# Mutating a minibinder against a ketopantoate reductase family protein

The target was a ketopantoate reductase family protein from Sporosarcina, and the sequence used may represent only one domain of it.

Target sequence: MLRKVLINCMINPLTAILQLRNGELLERKHAKILFDELFLEISNAFPEMQESLPKDAIEEVCRKTALNQSSMLKDRLNGNSMEIETIVTAVIKMAEKKGTPLPILKTLEKILFVLDGDDCS

The site was a largely helical surface of nonpolar side chains interspersed with charged ones. A 64-residue minibinder met it with its second and third helices.

Starting binder: SSEIEELFNRLFEALSGFGDSPQAEKIVRVFAREFESSESGEFAERLKRLARILADFFYEAKKQ

In silico complex, binder last:
């Protein structure tokens, strides 16, 4: 449950904002830098997941699905509502209950709401 | 303050290159509000780095 939510939270926001396929997160210089920064923030907020969800595990998901558009990117490109609350807001709220703010992810959340408020076709 | 204004202007220009200046303006305002509300220098520096990374990404994306 939490493992899948965190994987989606690492992949969906970044691909939707940067308009990249999953594998491109690892191939595009600035996308990889952002991926690493976000992972550090999330990993620190969920230390109980560090053993079962190292960065390499999430990178492997990106590689195995390298040519795919994430569900959030597909929603954005089709002008459909993105599932921001389920994928991103839920993680922010879990971290806040633990007293651990996620400033990068919260900023990405707000960017996504801007994009979702406009027709992105 | 001059440094942060230059960064936000650079981000606005990078995002506006896709033909949606009102959306770009809203996104830059997100950064400005998050920067003003940051409770620590560490968070403020992380937000500046995020803005810099996004600006660099979208500048490079325009060249393709």
């Amino acid at each position: 449950m939490l493992r899948k939510v965190l994987i989606n939270c690492m992949i969906n926001p970044l691909t939707a904002i940067l308009q990249l396929r999953n594998g491109e997160l690892l191939e595009r210089k600035h996308a990889k830098i952002l991926f690493d920064e976000l992972f550090l923030e999330i990993s620190n907020a969920f230390p109980e997941m560090q053993e079962s969800l190292p960065k390499d595990a999430i990178e492997e998901v990106c590689r195995k699905t390298a040519l795919n558009q994430s569900s959030m990117l597909k929603d954005r490109l089709n002008g459909n509502s993105m599932e921001i609350e389920t994928i991103v807001t839920a993680v922010i709220k879990m971290a806040e209950k633990k007293g651990t703010p996620l400033p990068i992810l919260k900023t990405l959340e707000k960017i996504l709401f801007v994009l979702d408020g406009d027709d992105c076709s | 303050s001059s440094e942060i204004e230059e960064l936000f202007n650079r981000l606005f220009e990078a995002l506006s290159g896709f033909g949606d200046s009102p959306q770009a303006e809203k996104i830059v305002r997100v950064f400005a509000r998050e920067f003003e509300s940051s409770e620590s220098g560490e968070f403020a520096e992380r937000l500046k780095r995020l803005a810099r990374i996004l600006a660099d990404f979208f500048y490079e994306a325009k060249k393709q």

All structures and binding effects described here were computed, not measured. In each trial, a script made mutations in the reference, meaning the best design so far, which was initially the starting binder. Mutations always name binder residues, and because they came in groups, each outcome belongs to the whole group.

## Trial 1: V30T, R46Q and L54W

The upshot of V30T, R46Q and L54W was much weaker predicted binding. In the reference, binder V30 packed against target K110, binder R46 formed a salt bridge with target E41, and binder L54 grazed target L18, L34 and I111. The variant could not be placed reliably, so crowding by the bulky tryptophan was only one possible cause.

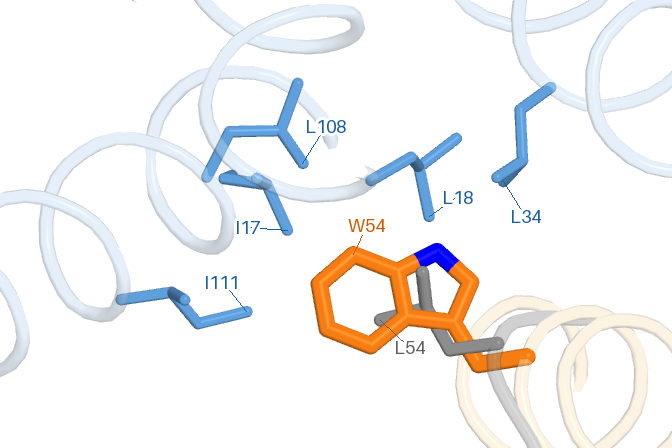
Binder L54W near target L18, L34 and I111, with the old side chain gray, the new one orange and target residues blue. These views use one predicted model apiece and draw its polar contacts as dashes; the text follows the consensus of the predictions, so the two can differ.

## Trial 2: I27F, I53Y and D56L

The I27F, I53Y and D56L variant gave a large predicted affinity loss. Binder I27 had rested on target I111 and V114, while binder I53 and D56 both met target H30, with the isoleucine also reaching target I33. Aromatic rings may have fitted poorly in place of the isoleucines, but no dependable complex emerged to show this.

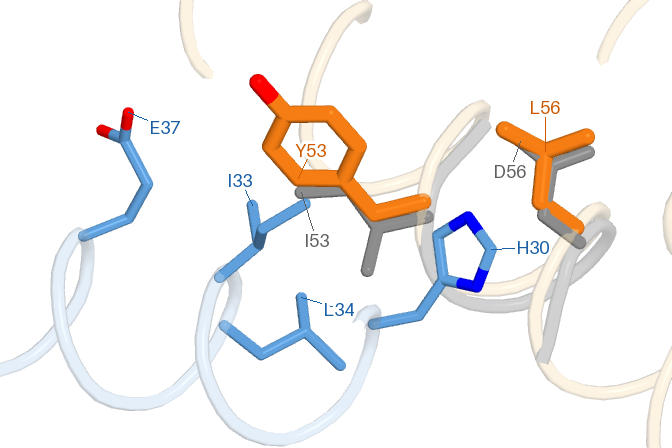
Binder I53Y and D56L with target H30, I33, L34 and E37.

## Trial 3: V30L, R46Y and L54V

With V30L, R46Y and L54V, the modelled grip on the target loosened sharply. Binder L30 reached target I111 as well as K110. However, binder Y46 traded the salt bridge to target E41 for packing on target I104, and the shorter binder V54 made no lasting contact. The added nonpolar contacts apparently did not compensate.

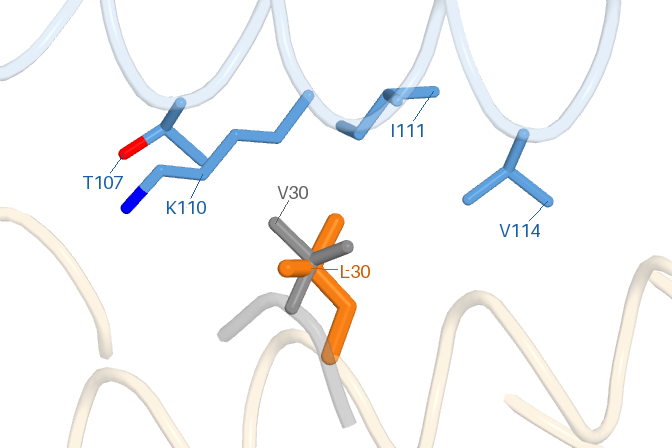
Binder V30L with target T107, K110, I111 and V114.

## Trial 4: E34K, F57L and E60R

Computed binding for E34K, F57L and E60R was far weaker, and the binder's position became uncertain. Binder E34 had paired with target K110, binder F57 had packed among target L18, L20, R28 and H30, and binder E60 had hydrogen-bonded to that histidine. Removing the ring while bringing positive charges toward a basic surface could have hurt in both ways.

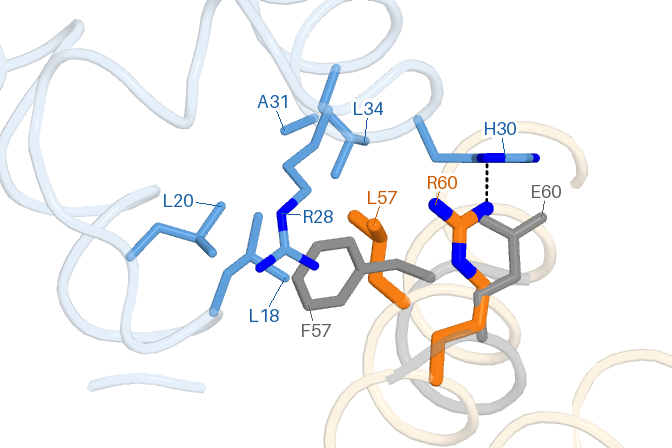
Binder F57L and E60R with target L18, L20, R28 and H30.

## Trial 5: V30L, R46S and L54I

Per the model, V30L, R46S and L54I probably impaired recognition of the target. Binder L30 again added target I111 to its contacts, but binder S46 lost the salt bridge and binder I54 only brushed target I111. The loss was milder than in trial 3, although differences at both binder positions 46 and 54 prevented a single explanation.

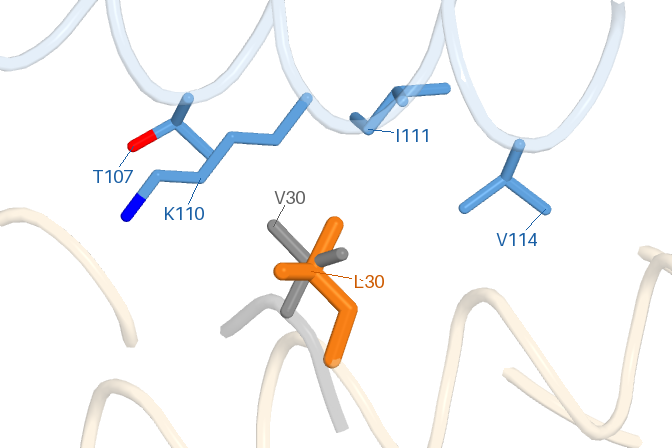
Binder V30L beside target K110, I111 and V114.

## Trial 6: E34P, R46Q and R49S

E34P, R46Q and R49S left the predicted hold on the target about as it was, and the reference was kept. The salt bridges from binder E34, R46 and R49 to target K110, E41 and E37, respectively, all disappeared, leaving at most glancing contacts. These pairs therefore seemed dispensable, perhaps because water competes well for charged groups at an interface's edge.

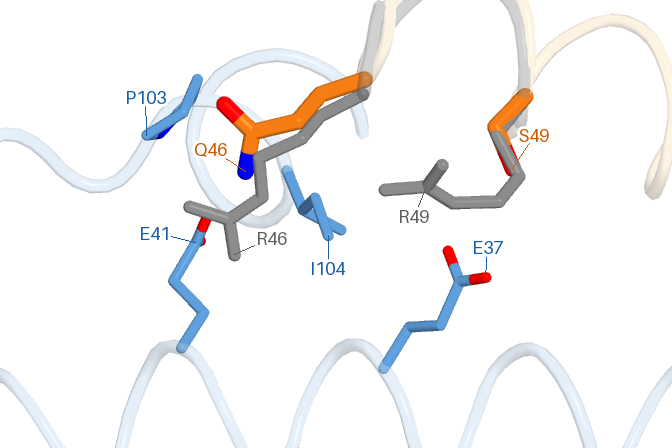
Binder R46Q and R49S with target E37, E41, P103 and I104.

## Trial 7: Q23E, E60D and Q64H

For Q23E, E60D and Q64H, the result was essentially unchanged predicted binding, so the reference stayed. Binder E23 packed on target L115 as the glutamine had, and the shorter binder D60 kept the hydrogen bond to target H30. Neither glutamine nor histidine at binder position 64 engaged the target steadily.

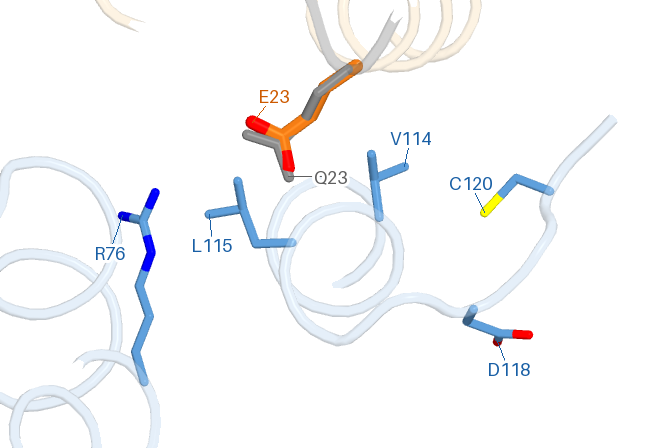
Binder Q23E with target V114, L115 and D118.

## Trial 8: F31M, E34D and F57I

The F31M, E34D and F57I variant showed a steep drop in predicted affinity. Binder M31 kept target I111 but lost T107, while binder D34 retained the salt bridge and gained a hydrogen bond to target T107. Binder I57 picked up target A31 but released L20 and R28, suggesting that a compact, branched side chain could not span the surface the ring had covered.

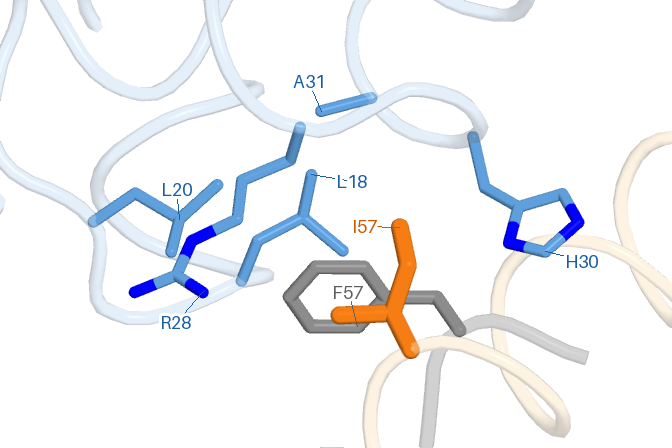
Binder F57I with target L18, L20, R28, H30 and A31.

## Trial 9: I27T, L47R and F57Y

The predicted grip of the I27T, L47R and F57Y variant loosened greatly, with no trustworthy bound arrangement. Binder I27 had packed on target I111 and V114, binder L47 on target T107, and binder F57 around target L18 and L20. Each mutation put a polar group into a packing position, where shedding water may have been costly.

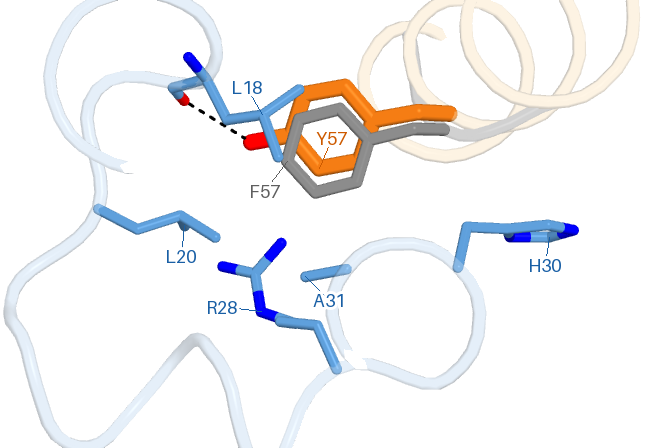
Binder F57Y with target L18, L20, R28 and H30.

## Trial 10: G19L, E34Q and D56N

Computed binding for G19L, E34Q and D56N was tighter, and this variant became the reference. Binder G19, in a loop, had made no stable contact, whereas the leucine packed on target L115, taking over from binder Q23. Binder Q34 exchanged its salt bridge for a hydrogen bond to target T107 while still lying against target K110. Binder N56 stayed on target H30, and binder I53 gained target L34. Better nonpolar coverage and the new hydrogen bond could both have contributed.

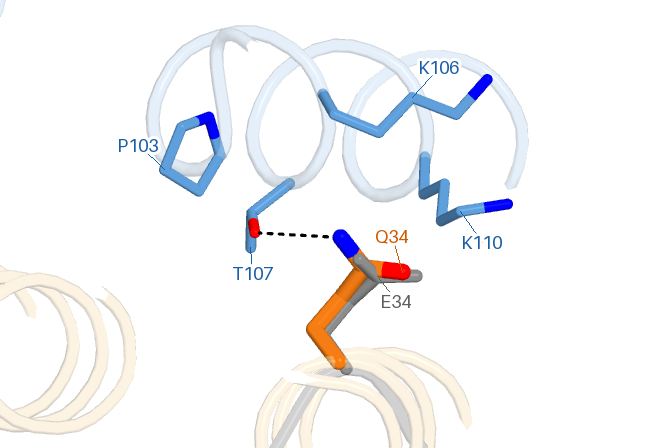
Binder E34Q with target K106, T107 and K110.

## Trial 11: L50K, L54M and F57H

According to the model, L50K, L54M and F57H probably impaired recognition severely, and the complex was poorly defined. Binder L50 had nestled among target L34, I104, T107 and L108, an unpromising place for a charge. The mutations also disturbed the light contacts of binder L54 and replaced binder F57 with a smaller, more polar ring.

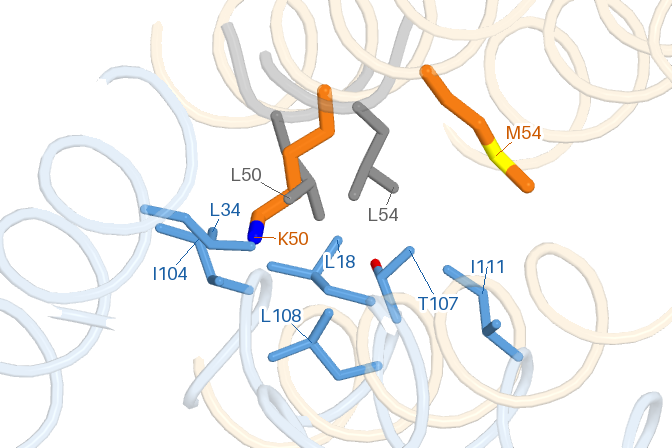
Binder L50K and L54M, laid onto the earlier design's pose, with target L34, I104, L108 and I111.

## Trial 12: I27V, F31L and F58R

I27V, F31L and F58R left the predicted hold much looser than that of the reference. The binder shifted, so that its V27 met target K110 instead of I111 and V114, and its L31 kept only target T107. Binder R58 lost the phenylalanine's contact with target L18, and binder Q34 lost its hydrogen bond. Weakened nonpolar packing on both helices plausibly let the binder slide.

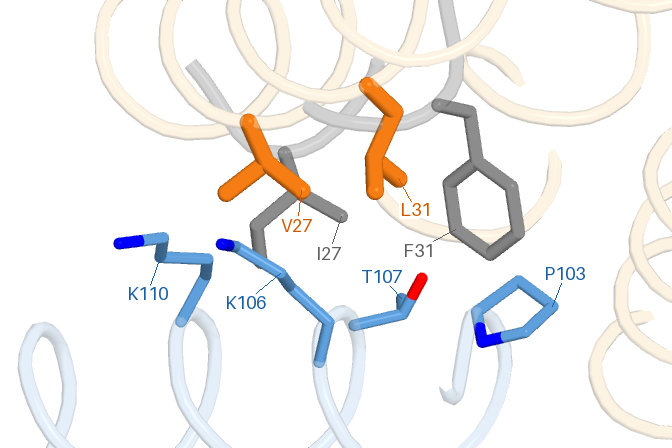
Binder I27V and F31L, with the old binder laid onto the new pose, near target P103, K106, T107 and K110.

## Trial 13: R49M, F58L and A61V

The upshot of R49M, F58L and A61V was far poorer predicted binding. Binder M49 still packed on target E37, without the salt bridge, and binder V61 skimmed target R28 as the alanine had. Binder L58 no longer held target L18. Since trial 6 had tolerated losing that salt bridge, the missing ring was a likelier cause.

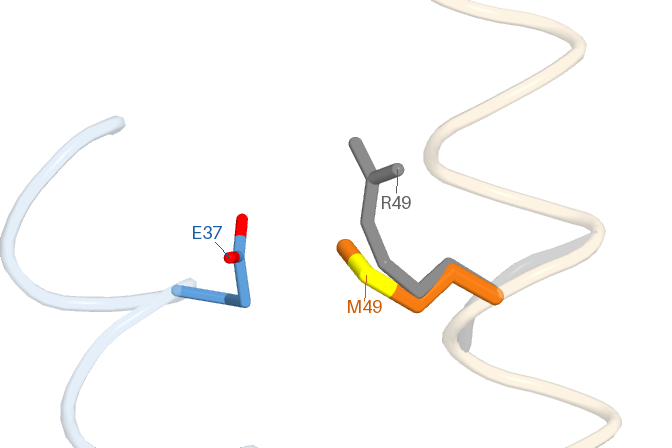
Binder R49M beside target E37.

## Trial 14: R49N, N56D and F57D

The R49N, N56D and F57D variant gave a predicted affinity loss. Binder N49 scarcely reached target E37, and binder D56 remained on target H30. Binder D57 abandoned target L18 and L20 but formed a salt bridge with target R28. That pairing may have softened the loss, which was smaller than in the preceding trials that replaced binder F57.

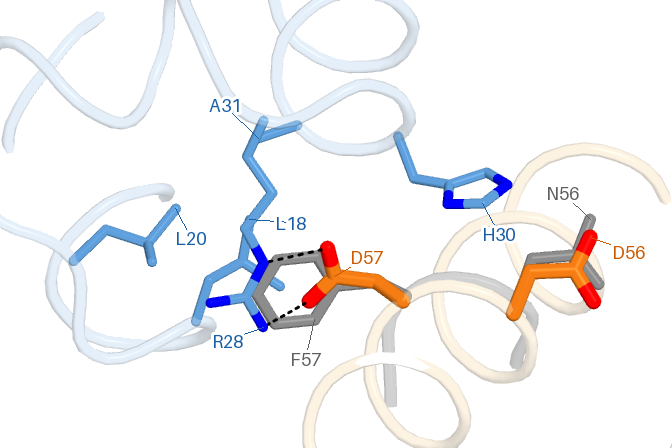
Binder F57D and N56D with target L18, L20, R28 and H30.

## Trial 15: F31L, F43A and R46W

With F31L, F43A and R46W, the modelled grip loosened. Binder L31 preserved the contacts with target T107 and I111, but binder A43 lost target P101 and P103. Binder W46 gave up the salt bridge and spread over target P103, I104 and T107, while binder L50 lost target L108. The tryptophan's packing apparently did not offset these losses.

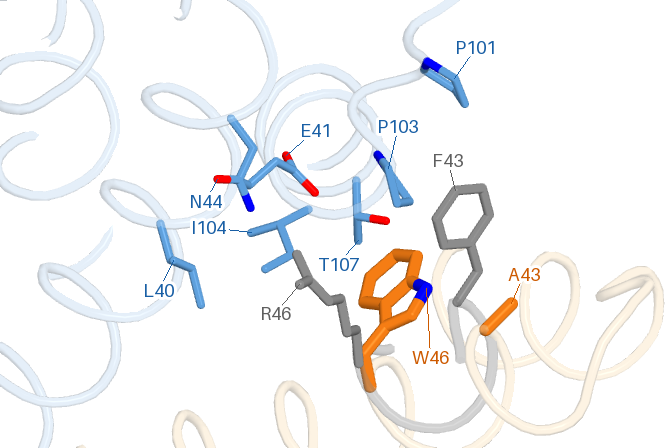
Binder R46W and F43A with target E41, P101, P103, I104 and T107.

## Trial 16: K26R, R49Q and F57I

Computed binding for K26R, R49Q and F57I was much weaker. Binder R26 stayed on target V114 and added a salt bridge to target D118, while binder Q49 let go of target E37. As in trial 8, binder I57 retained target L18 and H30 but missed L20 and R28, strengthening the inference that the ring's reach mattered.

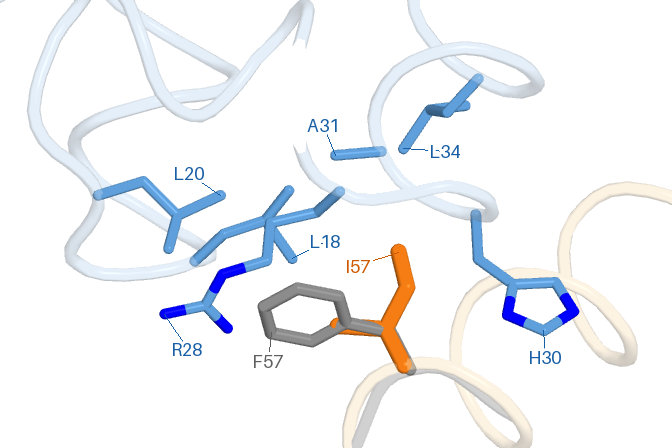
Binder F57I among target L18, L20, R28 and H30.

## Trial 17: D20P, F43V and Q64E

Per the model, D20P, F43V and Q64E probably enhanced recognition, and this variant became the reference. Binder D20 had sat near target D118, so the proline removed a likely repulsion without making a steady contact itself. Binder V43 kept target P103 while releasing P101, and binder E64 formed a new salt bridge with target R28. Binder Q23 also gained a hydrogen bond to the backbone of target V114. Better charge matching was a plausible source of the gain.

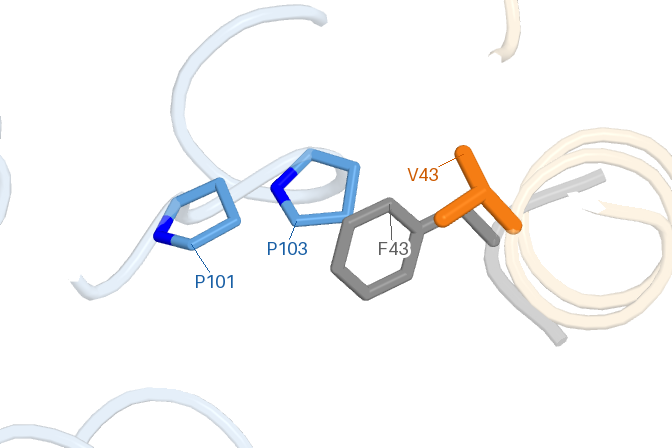
Binder F43V with target P101 and P103.

## Trial 18: R46K, L50F and L54W

R46K, L50F and L54W left the predicted hold far looser. Binder K46 preserved the salt bridge to target E41, and binder F50 kept target L34, I104 and L108 while losing T107. Binder W54 packed on target I17, L34, L108 and I111, which was more than the leucine had done. The contacts did not explain the loss, though adjacent large rings may have strained the fit.

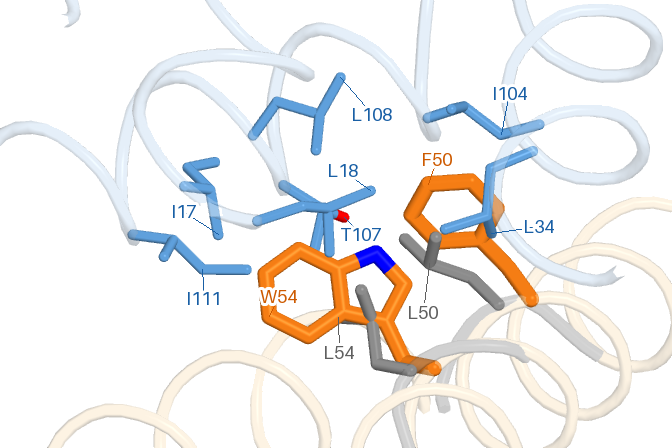
Binder L50F and L54W with target I17, L34, I104, L108 and I111.

## Trial 19: F31S, I53R and E64Q

For F31S, I53R and E64Q, the result was about the same predicted binding, and the reference stayed. Binder S31 only grazed target T107 and I111, and binder Q64 lost the salt bridge to target R28. Binder R53 hydrogen-bonded to target H30 while still packing on target I33 and L34, as arginine's long aliphatic stem allows. This may have offset the losses, or the lost contacts may have mattered little.

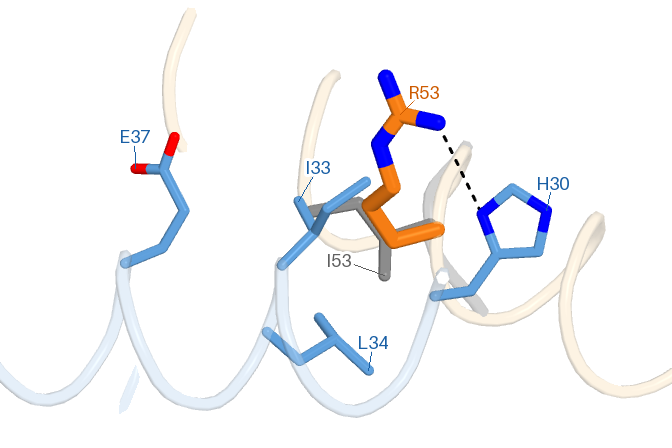
Binder I53R with target H30, I33, L34 and E37.

## The resulting design

The best design overall came from trial 17 and carried G19L, D20P, E34Q, F43V, D56N and Q64E. It was predicted to bind better than the starting binder, with a confidently modelled interface.

Final binder: SSEIEELFNRLFEALSGFLPSPQAEKIVRVFARQFESSESGEVAERLKRLARILANFFYEAKKE

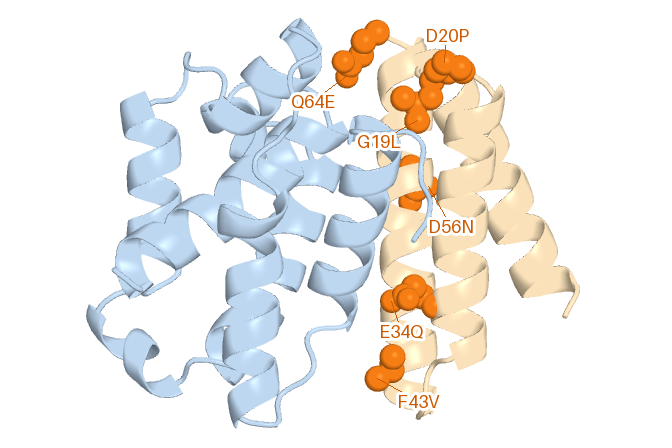
The whole final complex, with the target pale blue, the binder pale orange and side chains that differ from the start as orange spheres.

## What this target wants from a binder

The predictions favored a closely fitted nonpolar core. On the binder's third helix, this meant phenylalanines at positions 57 and 58 against target L18, with F57 also reaching target L20, R28 and H30, and leucines at 50 and 54 near target L34. On the second helix, it meant isoleucine at 27 against target I111 and V114. Every variant altering one of these binder positions fared worse, although always alongside other mutations.

Around that core, the predictions favored the binder combination of L19 on target L115, Q34 hydrogen-bonding to target T107, V43 on target P103, N56 on target H30, an uncharged residue at 20 near target D118, and E64 facing target R28. None was tested alone. Binder positions 31 and 53 accepted polar residues in one combination, and the salt bridges from binder positions 34, 46 and 49 appeared expendable.

The changes to avoid, as modelled, were charged or polar groups in the core, smaller replacements for binder F57 and F58, and bulky rings at binder positions 27, 50 and 54, even where they added contacts.